# Side-chain swaps in an antibody Fv against a PadR family regulator

The target was a PadR family transcriptional regulator from Bacillota: MAKSSPYESGELTESIFLILLVLTRPTYGYRIMQQLKDMIDDVIVGPATMYTTLKKMKDAGWISEVSEDEGRILYEITQKGQKILLLDYQKKKNVMGLAKAFLEEEQ

The starting binder was an antibody Fv: VH: EVQLVESGGNLVQPGGSLRLSCEVSGFTLSSYRMSWVRQAPGQGLEWLSIIRYAGRTNYAESVKDRFTISRPDSKNTLYLQMNSLRAEDTGTYFCARLEGEVLPSFGVWGQGTTVTVSS VL: DIQMTQSPSSLSASVGDRVTITCQASQDISLFLNWYQQKPGKAPKLLIYGAENLHTGVSSKFSGSGSGTHFTLTISSLQPEDIATYYCQQTDLFTSSFGGGTKVEIK

This is the structural model for those sequences.
Amino acid sequence: MAKSSPYESGELTESIFLILLVLTRPTYGYRIMQQLKDMIDDVIVGPATMYTTLKKMKDAGWISEVSEDEGRILYEITQKGQKILLLDYQKKKNVMGLAKAFLEEEQ
Amino acid sequence: EVQLVESGGNLVQPGGSLRLSCEVSGFTLSSYRMSWVRQAPGQGLEWLSIIRYAGRTNYAESVKDRFTISRPDSKNTLYLQMNSLRAEDTGTYFCARLEGEVLPSFGVWGQGTTVTVSS
Amino acid sequence: DIQMTQSPSSLSASVGDRVTITCQASQDISLFLNWYQQKPGKAPKLLIYGAENLHTGVSSKFSGSGSGTHFTLTISSLQPEDIATYYCQQTDLFTSSFGGGTKVEIK
């Protein structure tokens, strides 16, 4: 069975979804892991995976490098990335709505 | 209490310049995206400009290169610098604060300041 | 620039009527559509954001629906306090545009 990548399907991994959320505000690449850790008690994205993921997201046109200051790259979500984020947010919202119907109505 | 108060509207001649101010209270100005919207007499709303985080800006094509949005760090004031004014720039100018990161909306508005461009 | 076409430009209805206002975008705007109410001499007031979400403190007589290019605002039972002009707006984190407005009056 073939699996499609998030960049083909638009079904985001948890890490990609969370990185896009952080990048709705301009954020330096080196600060993204720290911000995710501050928002979520235990983040599973390591430093090497973070930079590999940022490269793939940039190549897909979901984020852009909006400035560089002394070797620090500032990233921000693009209009394409915002649309992708919203579509996946809606999918997650619908799934949680279904889960609510099973978990709360059968109590 | 969150408030936005516009000022600086005046009567000006075509080709003239004017700077509008939007003084904010009840929130940190740099923590929000902010926008200017105008309304010609008896007409609809027209979006003009947005200032986003880290000083990033976007403009409606109709005012690009003539209008400049800014918010200097040392002030609680959003500005709209308007140059090369035309009769069609006549109207009421509102500032608005954007809400939301995923589904943005203009949640807080000032009451507007009136600009008249007439020879 | 994205063009927003709103219809009708004006309407008259009786107290208690169900009123529907439509808004069409020149291209797919997903769910990036808001609705505002504006009374004479006043600033606009946000009613609905993200096509269907009721803004805090807004009466549930207002509802929104649609996605992509076709959107509607419904007033379930028109009352004298609903006399106003209603605007749709597309907006993302970067740009925005408004529809031409719909003036609602009581017969």
């Amino acid at each position: 069975m073939a699996k499609s990548s998030p960049y083909e399907s638009g079904e985001l991994t948890e890490s990609i979804f969370l990185i896009l959320l952080v990048l709705t505000r301009p954020t330096y690449g080196y600060r993204i892991m720290q911000q995710l850790k501050d928002m979520i008690d235990d983040v599973i994205v390591g430093p090497a995976t973070m930079y590999t993921t940022l490269k793939k997201m940039k190549d897909a046109g979901w984020i852009s490098e909006v400035s560089e200051d002394e070797g620090r790259i500032l990233y921000e979500i693009t209009q394409k990335g915002q649309k992708i984020l919203l579509l996946d947010y809606q999918k997650k919202k619908n799934v949680m709505g279904l889960a609510k119907a099973f978990l709360e109505e059968e109590q | 209490e969150v408030q936005l108060v516009e000022s600086g509207g005046n009567l000006v001649q075509p080709g003239g310049s004017l700077r509008l101010s939007c003084e904010v209270s009840g929130f940190t100005l740099s923590s929000y995206r902010m926008s200017w919207v105008r309304q010609a007499p008896g007409q609809g709303l027209e979006w003009l400009s947005i200032i986003r985080y880290a000083g990033r800006t976007n403009y409606a094509e109709s005012v690009k290169d003539r209008f400049t949005i800014s918010r200097p760090d040392s002030k609680n004031t959003l500005y709209l610098q308007m140059n090369s004014l035309r009769a069609e720039d006549t109207g009421t100018y509102f500032c608005a604060r954007l809400e939301g990161e995923v589904l943005p909306s203009f949640g807080v508005w000032g009451q507007g300041t009136t600009v008249t461009v007439s020879s | 620039d994205i063009q927003m076409t709103q219809s009708p430009s004006s309407l008259s209805a009786s107290v208690g009527d169900r009123v529907t206002i439509t808004c069409q975008a020149s291209q797919d705007i997903s769910l990036f559509l808001n609705w505002y109410q504006q009374k004479p001499g006043k600033a606009p007031k946000l009613l609905i954001y993200g096509a269907e979400n009721l803004h805090t403190g807004v009466s549930s007589k207002f509802s929104g629906s649609g996605s992509g290019t076709h959107f509607t605002l419904t007033i379930s039972s028109l009352q004298p306090e609903d006399i106003a002009t209603y605007y749709c707006q597309q907006t993302d984190l970067f740009t925005s545009s408004f529809g031409g407005g719909t003036k609602v009056e009581i017969k």

Numbering runs sequentially along each chain, not by an antibody scheme. All structures were computed, and every effect on binding came from a calculation rather than an experiment.

The heavy chain mainly faced target T24, the adjoining loop residues R25 and P26, and a strand surface bearing V66, L74 and E76. The light chain lay against target T78 and the following helix, which presents Q79, Q82, K83, L86 and Q90. Each variant was built on, and compared with, the best design so far, here called the parent sequence.

## 1. Heavy E101G

Heavy E101, in CDR-H3, rested on target T24 and formed a salt bridge with R25. With glycine there, the variant was predicted to bind more weakly than the parent sequence, and was dropped. The glycine could not be placed reliably, but losing the acidic partner for R25 was the likely cost.

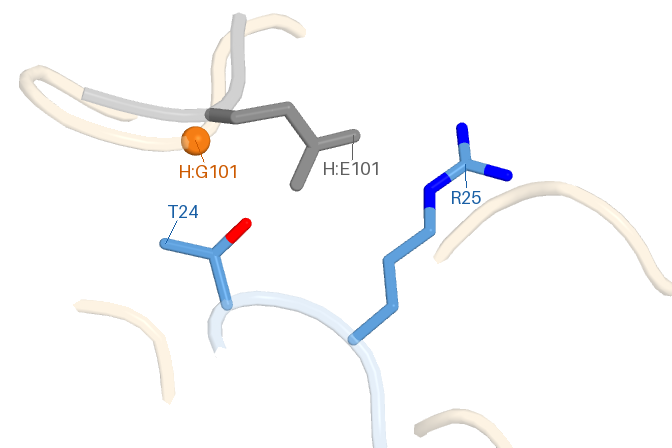
Heavy E101G beside target T24 and R25, with the old side chain in gray, the new residue in orange and the target residues in blue. The close-ups each come from a single predicted structure, whose polar contacts are dashed; the text follows the consensus of the predictions, so the two can differ.

## 2. Heavy S31D

Heavy S31, in CDR-H1, only grazed target R25. The swap to aspartate seemed neutral for computed binding, so serine stayed. Aspartate also just brushed R25, apparently too peripheral to form a salt bridge. New packing elsewhere, heavy V102 on target Y89 and light F94 on target Q82, brought no evident benefit.

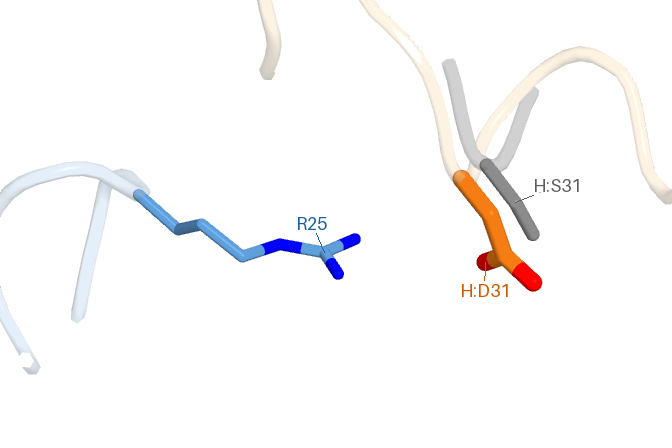
Heavy S31D beside target R25.

## 3. Heavy R56F

Heavy R56, in CDR-H2, lay against target V66 and paired with the charge of E76. With phenylalanine in its place, the variant was expected to bind more tightly, and it became the parent sequence.

The ring packed against target P26, V66 and L74, while heavy V102 picked up target L86. The patch under the ring is nonpolar and probably suited phenylalanine better than a charged side chain. The lost salt bridge may have been affordable because heavy R52 also paired with target E76.

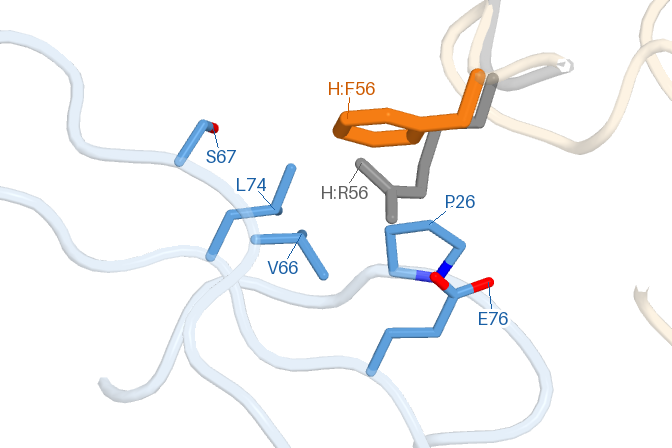
Heavy R56F among target P26, V66, L74 and E76.

## 4. Heavy R52N

Heavy R52, in CDR-H2, supplied the remaining salt bridge to target E76. Against the parent sequence, the asparagine variant came out far weaker in predicted binding and was discarded. Its pose was uncertain, but a short, neutral amide presumably left E76 without a countercharge.

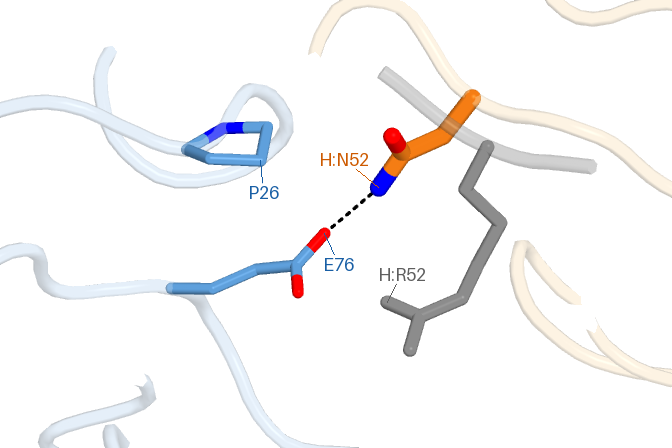
Heavy R52N near target P26 and E76.

## 5. Heavy A54F

Heavy A54, also in CDR-H2, sat against target P26. Phenylalanine seemed to make little difference to modelled binding, and alanine was retained. The ring kept P26 and reached target Y28 and L74. Elsewhere, heavy E101 gained packing on target R25, and heavy V102 lost target L86. There appeared to be room for bulk here, but no net reward for it.

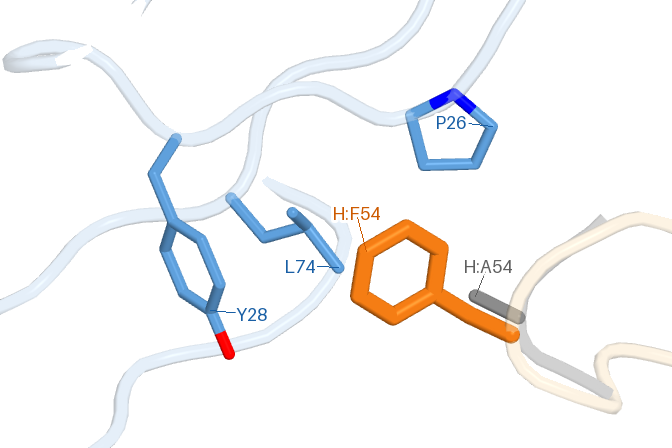
Heavy A54F with target P26, Y28 and L74.

## 6. Light F94P

Light F94, in CDR-L3, covered target I77, T78 and Q79, where strand gives way to helix. The proline variant was expected to bind far more weakly than the parent sequence and was not kept. No dependable placement emerged for the proline. Losing the broad aromatic face was a plausible cause, and the restricted backbone may also have disturbed the loop.

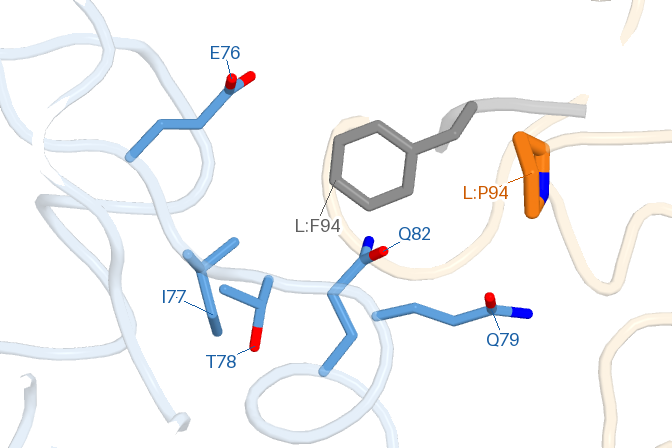
Light F94P beside target I77, T78 and Q79.

## 7. Light S30D

Light S30, in CDR-L1, made only glancing contact with target K83, L86 and L87. Set against the parent sequence, the aspartate variant was computed to bind more weakly, so serine remained. Aspartate skimmed K83 and L86 without forming a salt bridge to the lysine. These marginal contacts did not explain the decline.

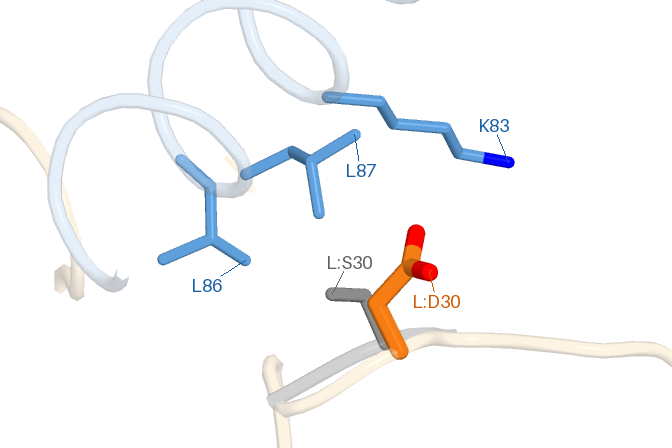
Light S30D near target K83, L86 and L87.

## 8. Heavy L103P

Heavy L103, in CDR-H3, leaned on target L86. Swapping it for proline looked neutral in the prediction, and the parent sequence stood. Proline still met L86, while heavy V102 gained target Q82 and light F94 gained target E76. A compact nonpolar ring apparently served about as well as leucine.

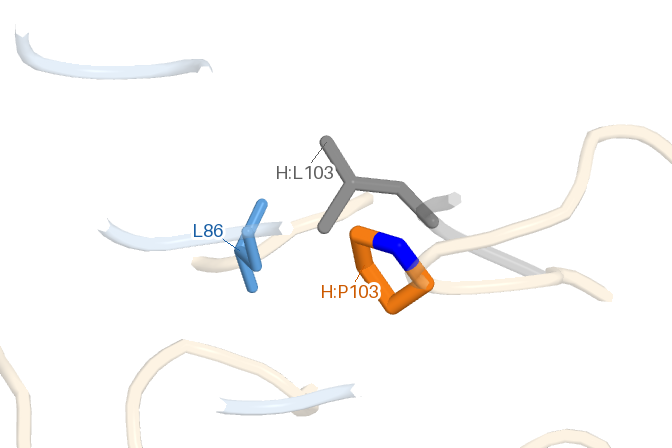
Heavy L103P beside target L86.

## 9. Light F94M

Light F94, the ring over target I77, T78 and Q79, was next exchanged for methionine. Expected binding fell far below that of the parent sequence, and the swap was rejected.

Methionine found no lasting contact with the target. Heavy R33 also lost its hydrogen bond to the backbone of target T24, and light L93 lost its packing on that residue. This suggested that hydrophobicity alone was insufficient, and that the flat, rigid ring helped seat both chains.

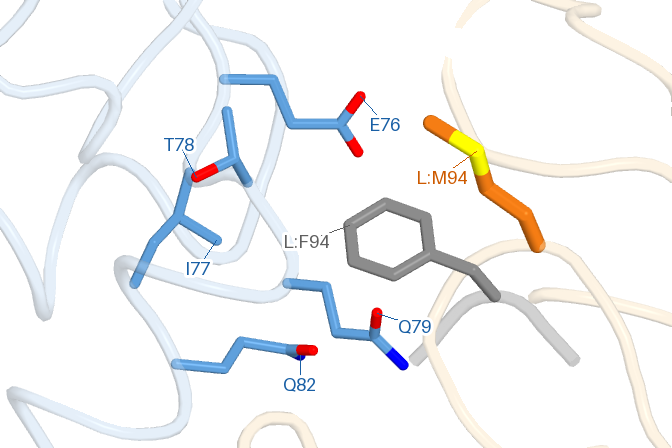
Light F94M with target E76, I77, T78, Q79 and Q82.

## 10. Heavy F56Y

Heavy F56 spanned target P26, V66 and L74, and tyrosine added a hydroxyl to its tip. Relative to the parent sequence, this variant was predicted to bind more weakly, so phenylalanine stayed. Tyrosine kept P26 and V66 but lost L74. Accommodating the polar hydroxyl may have drawn the ring off part of the nonpolar patch.

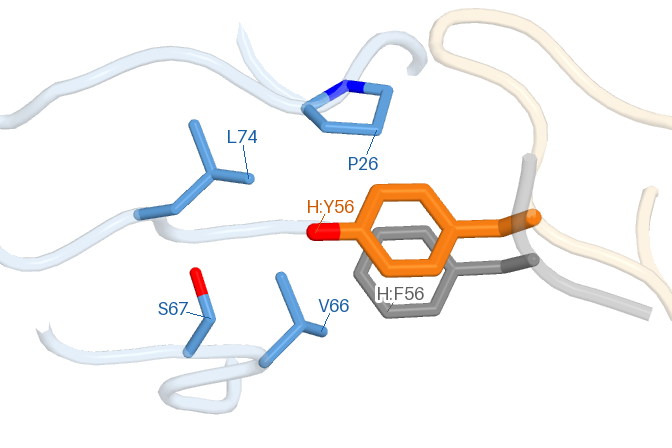
Heavy F56Y among target P26, V66, S67 and L74.

## 11. Light F32D

Light F32, in CDR-L1, lay along the target helix at Q82, K83 and L86. Aspartate seemed to leave computed binding about where it was, and was not carried forward.

It retained only L86, and heavy V102 lost its own contact with that leucine. However, light S30 now packed on target L86 and hydrogen-bonded to Q90, and light E52 formed a salt bridge with target K93. These gains probably offset the missing ring, so the tie need not mean that F32 contributed nothing.

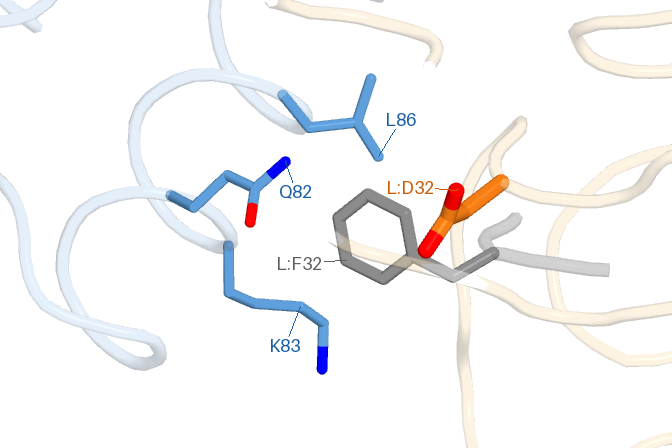
Light F32D beside target Q82, K83 and L86.

## 12. Heavy E101D

Heavy E101, which touched target T24 and formed a salt bridge with R25, was shortened to aspartate. The variant was expected to hold the target more tightly and became the new parent sequence.

Aspartate preserved both interactions and also packed against R25. Light F94 gained target E76 and Q82, while heavy V102 lost target L86. Taken with the glycine variant, this suggested that the position needed an acid and that the shorter one fitted more snugly.

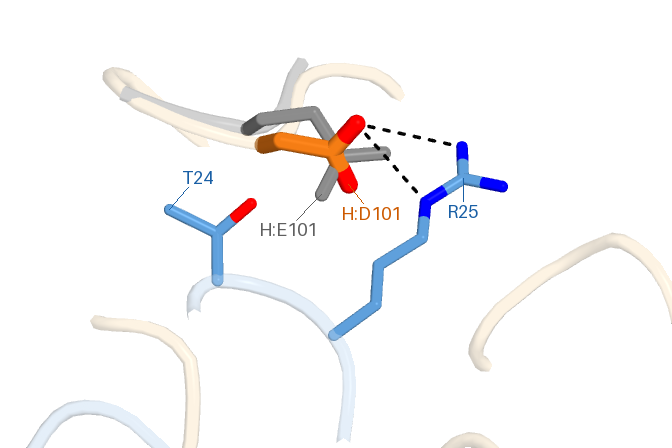
Heavy E101D with target T24 and R25.

## 13. Light F94Y

In the new parent sequence, light F94 contacted target E76, T78, Q79 and Q82. By comparison, the tyrosine variant was predicted to bind more weakly, and was set aside. Tyrosine kept E76 and Q79 and hydrogen-bonded to the backbone of target I77, but gave up T78 and Q82. The bond apparently did not repay the lost packing. Retaining a ring may explain why the penalty was milder than with methionine or proline, neither of which is aromatic.

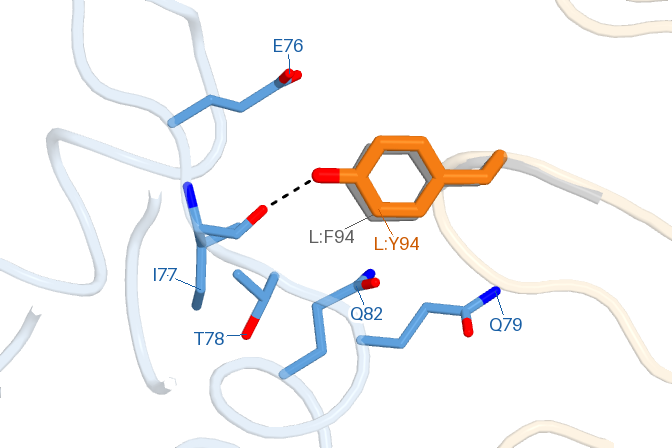
Light F94Y among target E76, I77, T78, Q79 and Q82.

## 14. Heavy Y53F

Heavy Y53, in CDR-H2, lay on target R25 and P26 and hydrogen-bonded to R25. Removing its hydroxyl seemed to help predicted binding, and the phenylalanine variant became the parent sequence. The ring kept its packing without the hydrogen bond, so the contacts alone did not explain the gain. Possibly the hydroxyl cost more to strip of water than its bond returned.

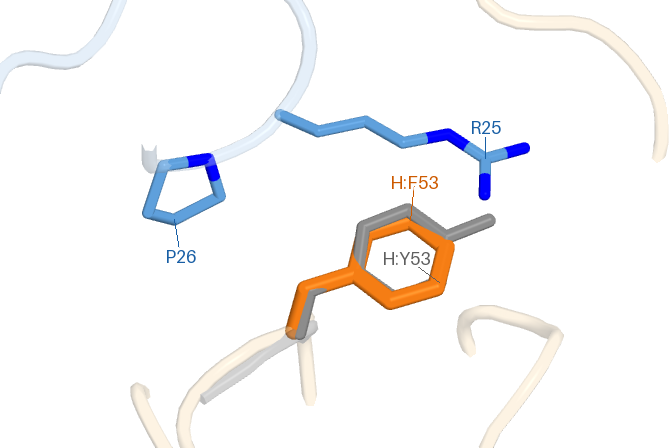
Heavy Y53F beside target R25 and P26.

## 15. Heavy A54S

Heavy A54, with its methyl group on target P26, was swapped for serine. The variant was expected to bind far more weakly than the parent sequence, so alanine remained. Serine made only faint contact with target P26 and L74. Since phenylalanine had been tolerated, the likely trouble was polarity rather than size, with a hydroxyl now facing nonpolar side chains.

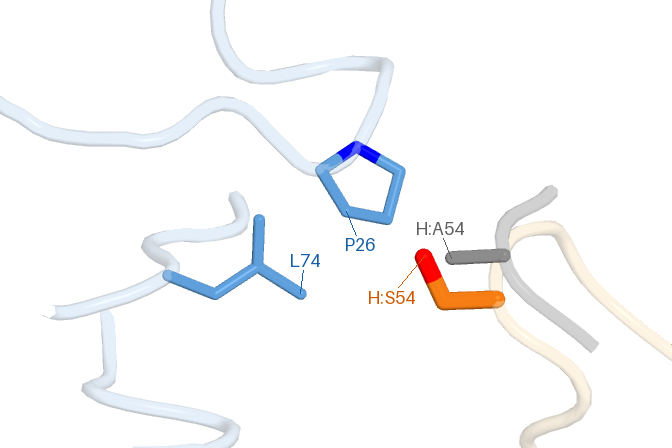
Heavy A54S near target P26 and L74.

## The resulting design and what the target favors

The best design carried heavy Y53F, R56F and E101D: VH: EVQLVESGGNLVQPGGSLRLSCEVSGFTLSSYRMSWVRQAPGQGLEWLSIIRFAGFTNYAESVKDRFTISRPDSKNTLYLQMNSLRAEDTGTYFCARLEGDVLPSFGVWGQGTTVTVSS VL: DIQMTQSPSSLSASVGDRVTITCQASQDISLFLNWYQQKPGKAPKLLIYGAENLHTGVSSKFSGSGSGTHFTLTISSLQPEDIATYYCQQTDLFTSSFGGGTKVEIK

It was predicted to bind far better than the starting Fv, and its interface was modelled with confidence.

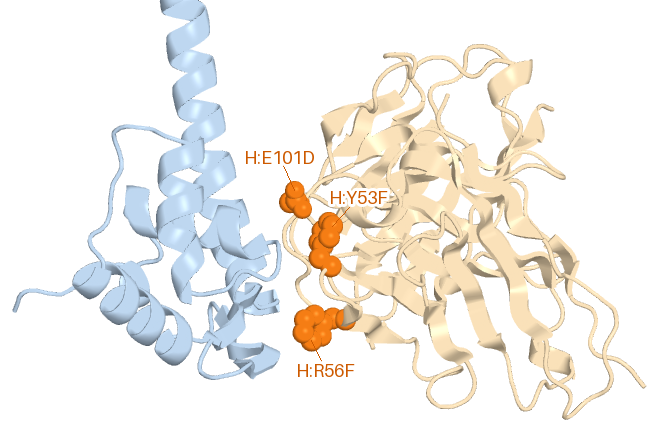
The whole final complex, with the target in pale blue, the binder in pale orange and the side chains that differ from the start as orange spheres.

The predictions favored a nonpolar CDR-H2 face over target P26, V66 and L74, with phenylalanine at heavy 53 and 56 and alanine sufficient at heavy 54. A hydroxyl-bearing side chain fared worse at each of these positions. Around that patch they favored matched charges: arginine at heavy 52 for target E76, and an acid, preferably aspartate, at heavy 101 for target R25. Heavy R33 bonded to the target T24 backbone despite sitting near the like charge of R25, but was never varied.

On the light chain, the predictions favored phenylalanine at 94, against target T78 and Q79, over tyrosine and especially over methionine or proline. Light L31, D92 and L93 also contacted the helix but went untested, while light 32 and heavy 103 each tolerated a very different side chain near target L86. The changes to avoid, on this computed evidence, were removing the charge at heavy 52 or 101, replacing light F94, placing aspartate at light 30, and bringing polar groups onto the nonpolar patch.